# Mutating a minibinder against a thioredoxin family protein

The target is a thioredoxin family protein from Candidatus Saccharibacteria.

Target sequence: MRVVMVYREKSEHRMAVETFLREYRYRTGREIETLDPDTREGVAFCRLYDIVEYPTIVAVTDDGVLYQRWRGAQLPTINEVQSAALA

Starting binder sequence: SSDDEAELAAALLRVLMRTPGLTAEERRDLVRLLREARRSGDYAAFFRAVKDFLERKRRERRRAQ

Predicted complex (target, then binder):
Amino acid sequence: MRVVMVYREKSEHRMAVETFLREYRYRTGREIETLDPDTREGVAFCRLYDIVEYPTIVAVTDDGVLYQRWRGAQLPTINEVQSAALA
Amino acid sequence: SSDDEAELAAALLRVLMRTPGLTAEERRDLVRLLREARRSGDYAAFFRAVKDFLERKRRERRRAQ
């Protein structure tokens, strides 16, 4: 699975998101790809997967299919995201 | 504007081309769809076709499980 965190650095959610990303790396030894929704590729990605609020985490299959989505400021647990990443 | 849609369609193709599990035939089909959209100016059809493509893959995965 490919895991992508979609968020804006210039938002009230920045610190919670970056804390989550650091803890995920520390606990799992893996990194979550980040995406700025205001870049050209970020807009395309969000249109493709119907991402309309931030932060949002998606897990996408190796062939591009949406597997799991967690939308909004209440982030999931690291275990939930790791389980989706390893499915 | 149509220039913005063309750039967005190209960005979408770049996002898809970084997907390692696509077959060579699937990659060629996506390139062909973008070329057709550029020629016709109908980028909405391209976005729709890409979503239909991914929905078919999702259904195939469900059957395999």

All structures here are computer models, and all effects on binding are predicted by scoring those models rather than measured.

## Step 1

What do L8->E in the binder's first helix and F47->Y in its third do?

Result: The pair is expected to hurt, so the starting design remains the running best. Binder L8 rests against target V43, A44 and R47. Glutamate keeps V43 and forms a salt bridge with R47, but gives up A44. Tyrosine lies against target R47 as phenylalanine does. Lost nonpolar packing may outweigh the gains, which include a salt bridge from binder D4 to target R40.

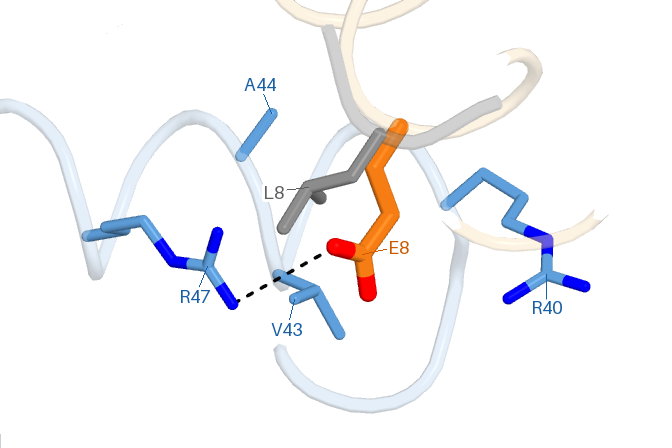
L8->E, with the old side chain gray, the new one orange, and target R40, V43, A44 and R47 blue. Each close-up shows one of several predicted models, with close polar atoms joined by dashes; the discussion ignores those that don't recur across predictions.

## Step 2

How does L8->I fare alongside L22->A in the binder's loop?

Result: This variant is far inferior by the score and is dropped. It cannot be placed reliably on the target, so its contacts are unknown. Isoleucine branches nearer the backbone and may fit differently against target V43 and A44, while alanine may fall short of target D63, which binder L22 touches.

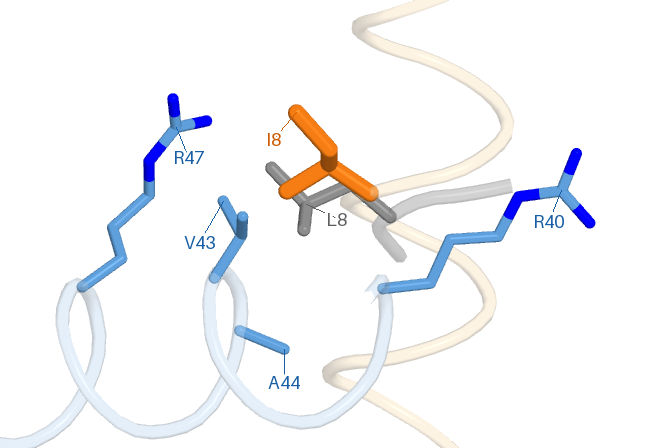
L8->I beside target R40, V43, A44 and R47.

## Step 3

What if the same positions take L8->M and L22->N?

Result: A much weaker binder is expected, and the starting design stays. Methionine is nonpolar but more flexible than leucine, and asparagine makes the loop position beside target D63 polar. With no dependable model of the complex, neither mutation can be singled out.

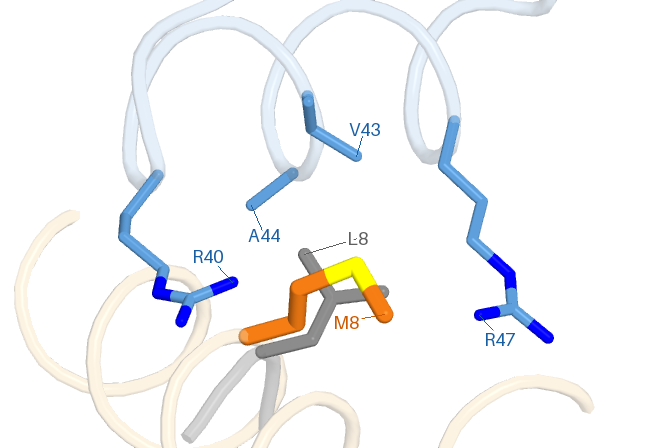
L8->M with target R40, V43, A44 and R47.

## Step 4

What comes of pairing G21->A in the loop with F47->Y?

Result: Together they are expected to help, and both enter the running best. Binder A21 keeps glycine's backbone hydrogen bond to target D62 and adds packing against D62 and D63. Binder Y47, with its added hydroxyl, now hydrogen bonds to target R47 as well as leaning on it.

Elsewhere, binder L16 meets target L48 and binder P20 meets target D62, while binder L12 and L22 slip off target A44 and D63, respectively. Small additions that preserve the original residue's contacts may explain the gain, though neither is tested alone.

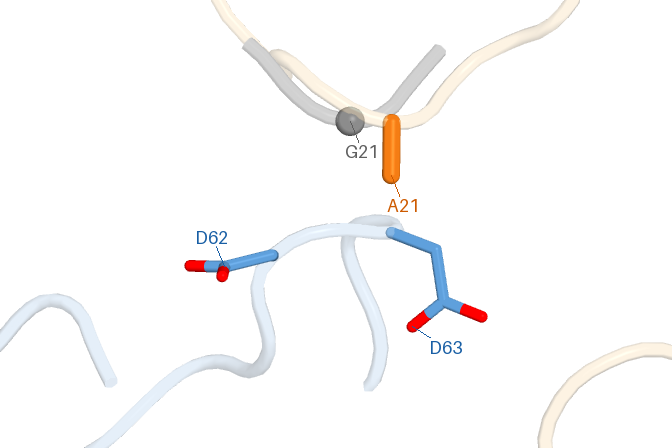
G21->A next to target D62 and D63.

## Step 5

How does the binder respond to L16->F and Y47->R?

Result: The score rates it far inferior, and neither mutation is kept. No trustworthy bound arrangement emerges. Phenylalanine may crowd the spot where binder L16 meets target L48, and the new arginine puts a positive charge where tyrosine lies against the target's own positive R47.

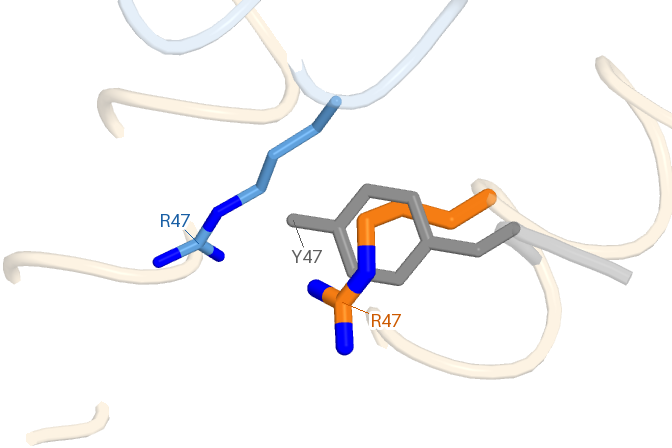
Binder mutation Y47->R opposite target R47.

## Step 6

What happens with E7->S in the first helix and R61->H in the third?

Result: The variant is expected to be a weaker binder and is set aside. Binder E7's salt bridge to target R40 becomes a hydrogen bond, as does binder R61's to target D63. Histidine still rests on target T61 and V65, but serine loses the packing against R40. Neutral partners may serve these charged residues less well.

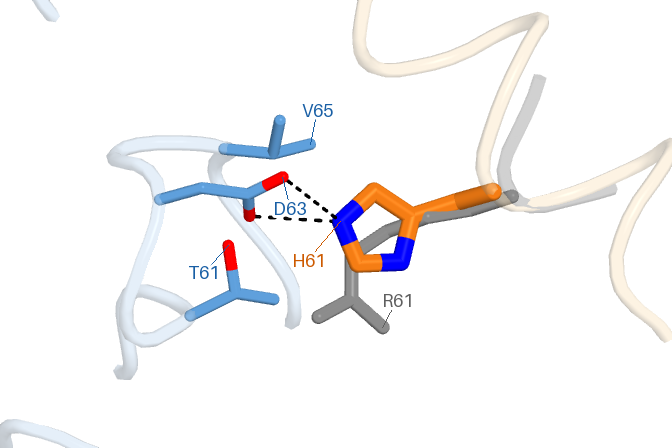
R61->H among target T61, D63 and V65.

## Step 7

What does the loop mutation T19->N do alone?

Result: It is superior by the score and joins the running best. Asparagine keeps threonine's contact with target D63 and extends to G64. Binder L22 returns to target D63, and binder R61 gains a salt bridge with target D62. Asparagine suits turns, so it may let the binder's loop settle more closely against the target's.

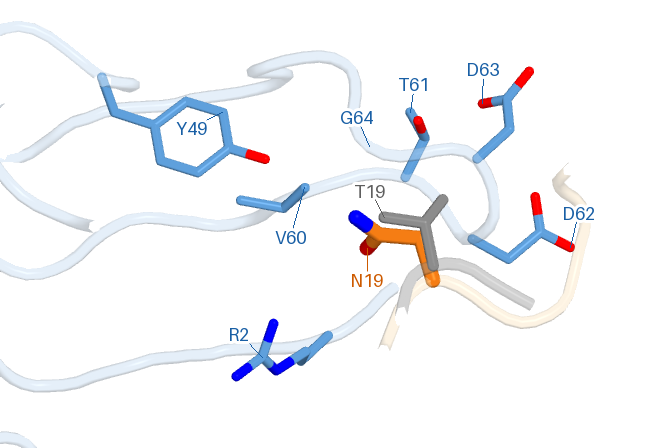
T19->N near target R2, Y49 and the stretch from V60 to G64.

## Step 8

What is the effect of the aromatic pair E7->F and R58->F?

Result: They are expected to hurt badly and are discarded. The binding geometry becomes uncertain. Phenylalanine cannot reproduce binder E7's salt bridge to target R40, and a rigid ring may fit poorly where flexible binder R58 lies on target V65.

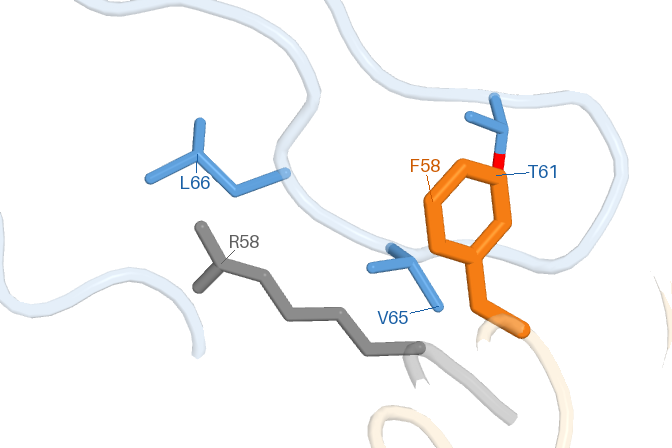
R58->F alongside target T61, V65 and L66.

## Step 9

And what about E7->L by itself?

Result: Predicted binding is about unchanged, and the running best keeps E7. Leucine still lies along target R40 but cannot pair with its charge, and binder R61 loses its salt bridge to target D62. This suggests that packing against arginine's long side chain can suffice at binder position 7.

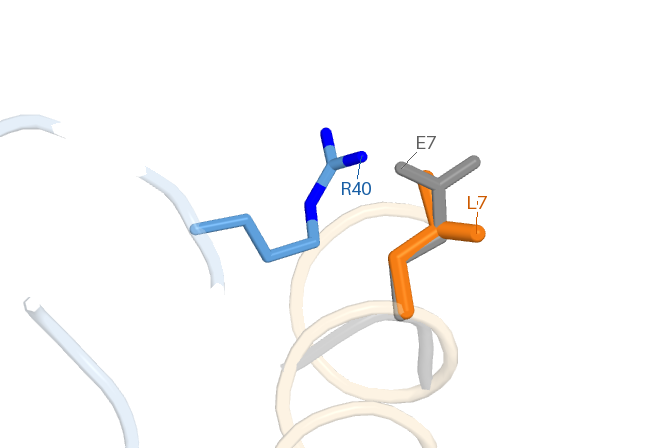
L7 and the original glutamate in the E7->L mutation, with target R40.

## Step 10

Where do L22->R and the reversal Y47->F lead?

Result: The score is roughly level, so neither is adopted. The new arginine trades leucine's packing on target D63 for a hydrogen bond to its backbone, and phenylalanine stays against target R47. Binder L8, V15 and L16 lose touch with target A44, F45 and L48, respectively. Tyrosine's hydrogen bond is already absent from the running best, so its hydroxyl may matter little.

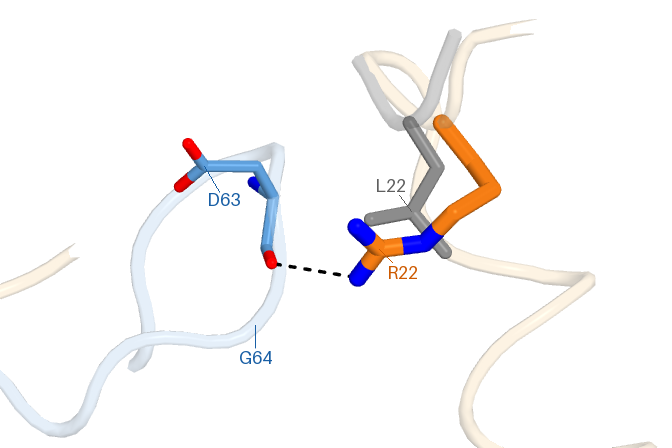
L22->R beside target D63 and G64.

## Step 11

How do L12->F in the first helix and L22->P in the loop turn out?

Result: This design is expected to be a far weaker binder and goes no further. Its position on the target is unresolved. Phenylalanine may be too bulky where binder L12 meets target L48, or proline may bend the loop away from target D63.

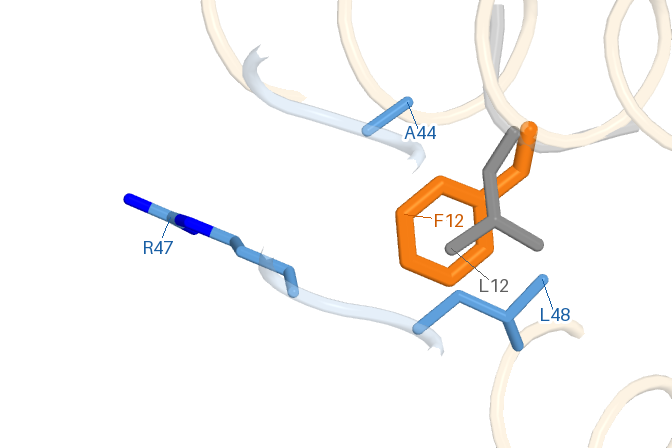
L12->F facing target A44, R47 and L48.

## Step 12

What if L8->E comes with V50->Q in the third helix?

Result: The combination is far inferior by the score, leaving the running best in place. There, binder L8 touches target R40, V43 and A44, and binder V50 only grazes target L48. The variant yields no reliable complex, but polar groups on both sides of this largely nonpolar patch may be costly to bury.

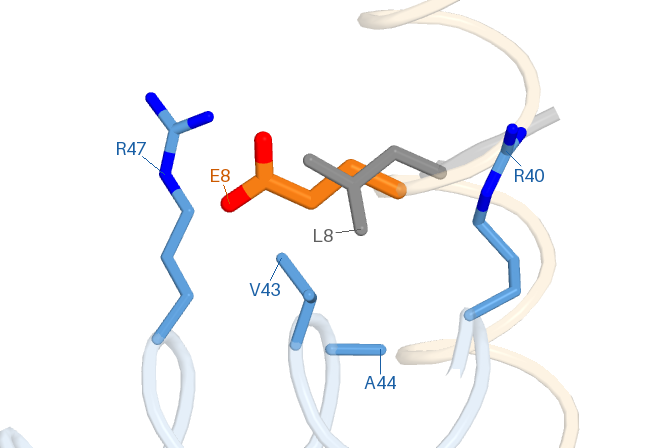
L8->E, with the variant laid onto the earlier design's pose, near target R40, V43, A44 and R47.

## Step 13

What follows from shortening side chains with R18->A and L54->V?

Result: Weaker binding is expected, and both are left behind. Alanine removes binder R18's like-charge approach to target R2, but also its salt bridge with target E33. Valine hardly reaches target L48, on which binder L54 rests, and binder K51 loses its packing there too. These losses seem to outweigh new contacts from binder A11 and L12 to target E41 and A44.

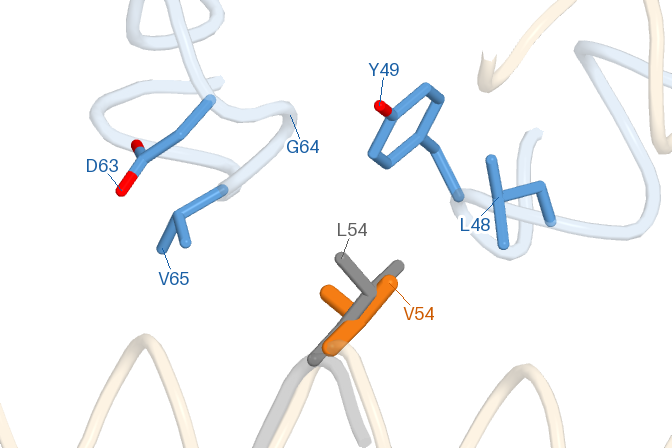
L54->V with target L48, Y49, D63, G64 and V65.

## Step 14

How do V15->I in the first helix and P20->A in the loop compare with the running best?

Result: They are inferior by the score and are not retained. Isoleucine keeps valine's contact with target F45 and adds E41 and A44. Alanine swaps proline's packing on target D62 for a backbone hydrogen bond, and binder N19 also reaches D62. The contacts do not explain the decline, though losing proline's rigidity might contribute.

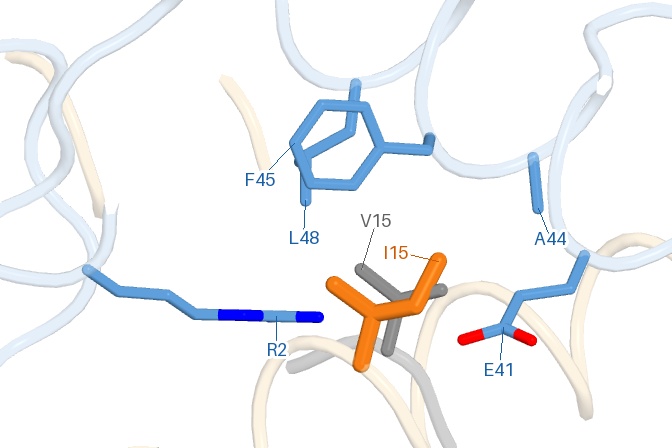
V15->I amid target R2, E41, A44, F45 and L48.

## Step 15

What do R14->Y and R61->E bring?

Result: The pair is expected to hurt greatly and is dropped. The model settles on no convincing placement. Binder R14 has no consistent partner in the running best, whereas binder R61 forms salt bridges with target D62 and D63. Repulsion between glutamate and that acidic loop is a plausible cause, though it is not isolated.

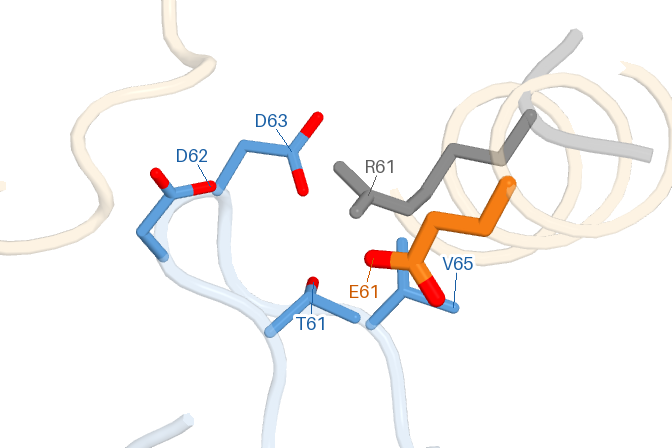
R61->E, with the variant superimposed on the earlier design's pose, beside target T61, D62, D63 and V65.

## Step 16

How does the first helix take A11->K and R18->H?

Result: By the score, this design is far inferior, and the running best stands. How it would dock is unclear. Small binder A11 sits against target R40, where lysine could bring both crowding and repulsion. Histidine, shorter and mostly neutral, is unlikely to preserve binder R18's salt bridge to target E33.

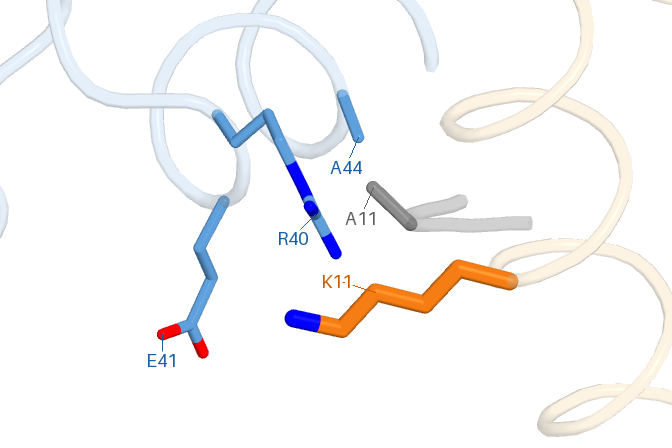
A11->K near target R40, E41 and A44.

## Step 17

What happens when L8->E is combined with V15->W?

Result: This design is expected to be a much stronger binder and becomes the running best. Where valine touches only target F45, binder W15 spreads across target R2, E41, F45, Y49 and V60. It also forms a hydrogen bond to target E33 and a backbone hydrogen bond with R2. Tryptophan's broad ring and polar NH suit such a mix of aromatic, aliphatic and charged neighbors.

Binder E8 holds on to target R40 and V43 but leaves A44. Binder D4 gains packing and a salt bridge with target R40, and binder A11 reaches target E41. Binder N19 loses target G64, and binder R61 loses its bridge to target D62. Tryptophan is the likelier source of the gain, since the other variants with L8->E are inferior, but neither mutation is tested alone.

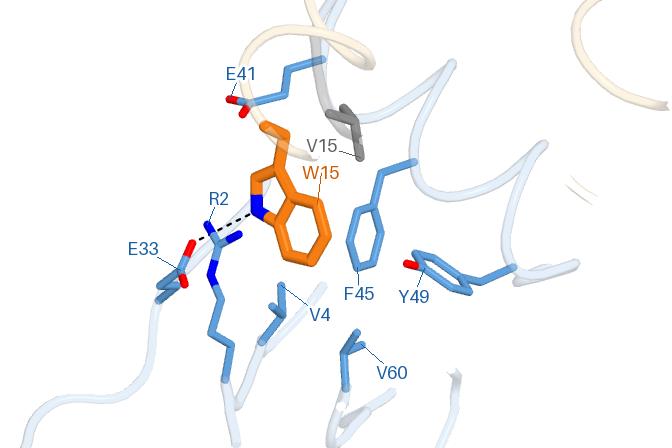
V15->W surrounded by target R2, V4, E33, E41, F45, Y49 and V60.

## What does this target want from a binder?

The overall best design carries L8->E, V15->W, T19->N, G21->A and F47->Y. It is far superior to the start by the score, and its interface is predicted with confidence.

Final sequence: SSDDEAEEAAALLRWLMRNPALTAEERRDLVRLLREARRSGDYAAFYRAVKDFLERKRRERRRAQ

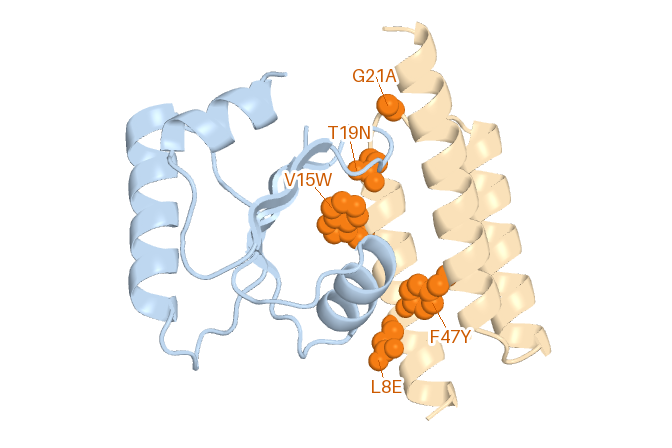
The whole final complex, with the target pale blue, the binder pale orange and the mutated side chains as orange spheres.

In the binder's first helix, the predictions favor a design with tryptophan at position 15, reaching target F45, Y49 and V60 and hydrogen bonding to E33. Target R40 is met by acidic binder D4 and E7 and small A11, although leucine does about as well at position 7. Binder E8 is compatible with W15 but has no demonstrated benefit of its own.

Around target L48, the favored design keeps aliphatic binder L12, L16, V50 and L54. An aromatic ring at binder position 47 lies against target R47, and binder K51 pairs with target D50.

At the target's acidic D62 and D63, the predictions favor a closely fitting binder loop, with asparagine at 19, proline retained at 20 and alanine at 21, supported by positive K57 and R61 in the third helix.

They disfavor variants that put like charges near target R40, R47 or D63, or that make the side chains around target L48 bulkier, shorter or polar. Each of these cautions is inferred from paired mutations, so the share of any single position remains uncertain.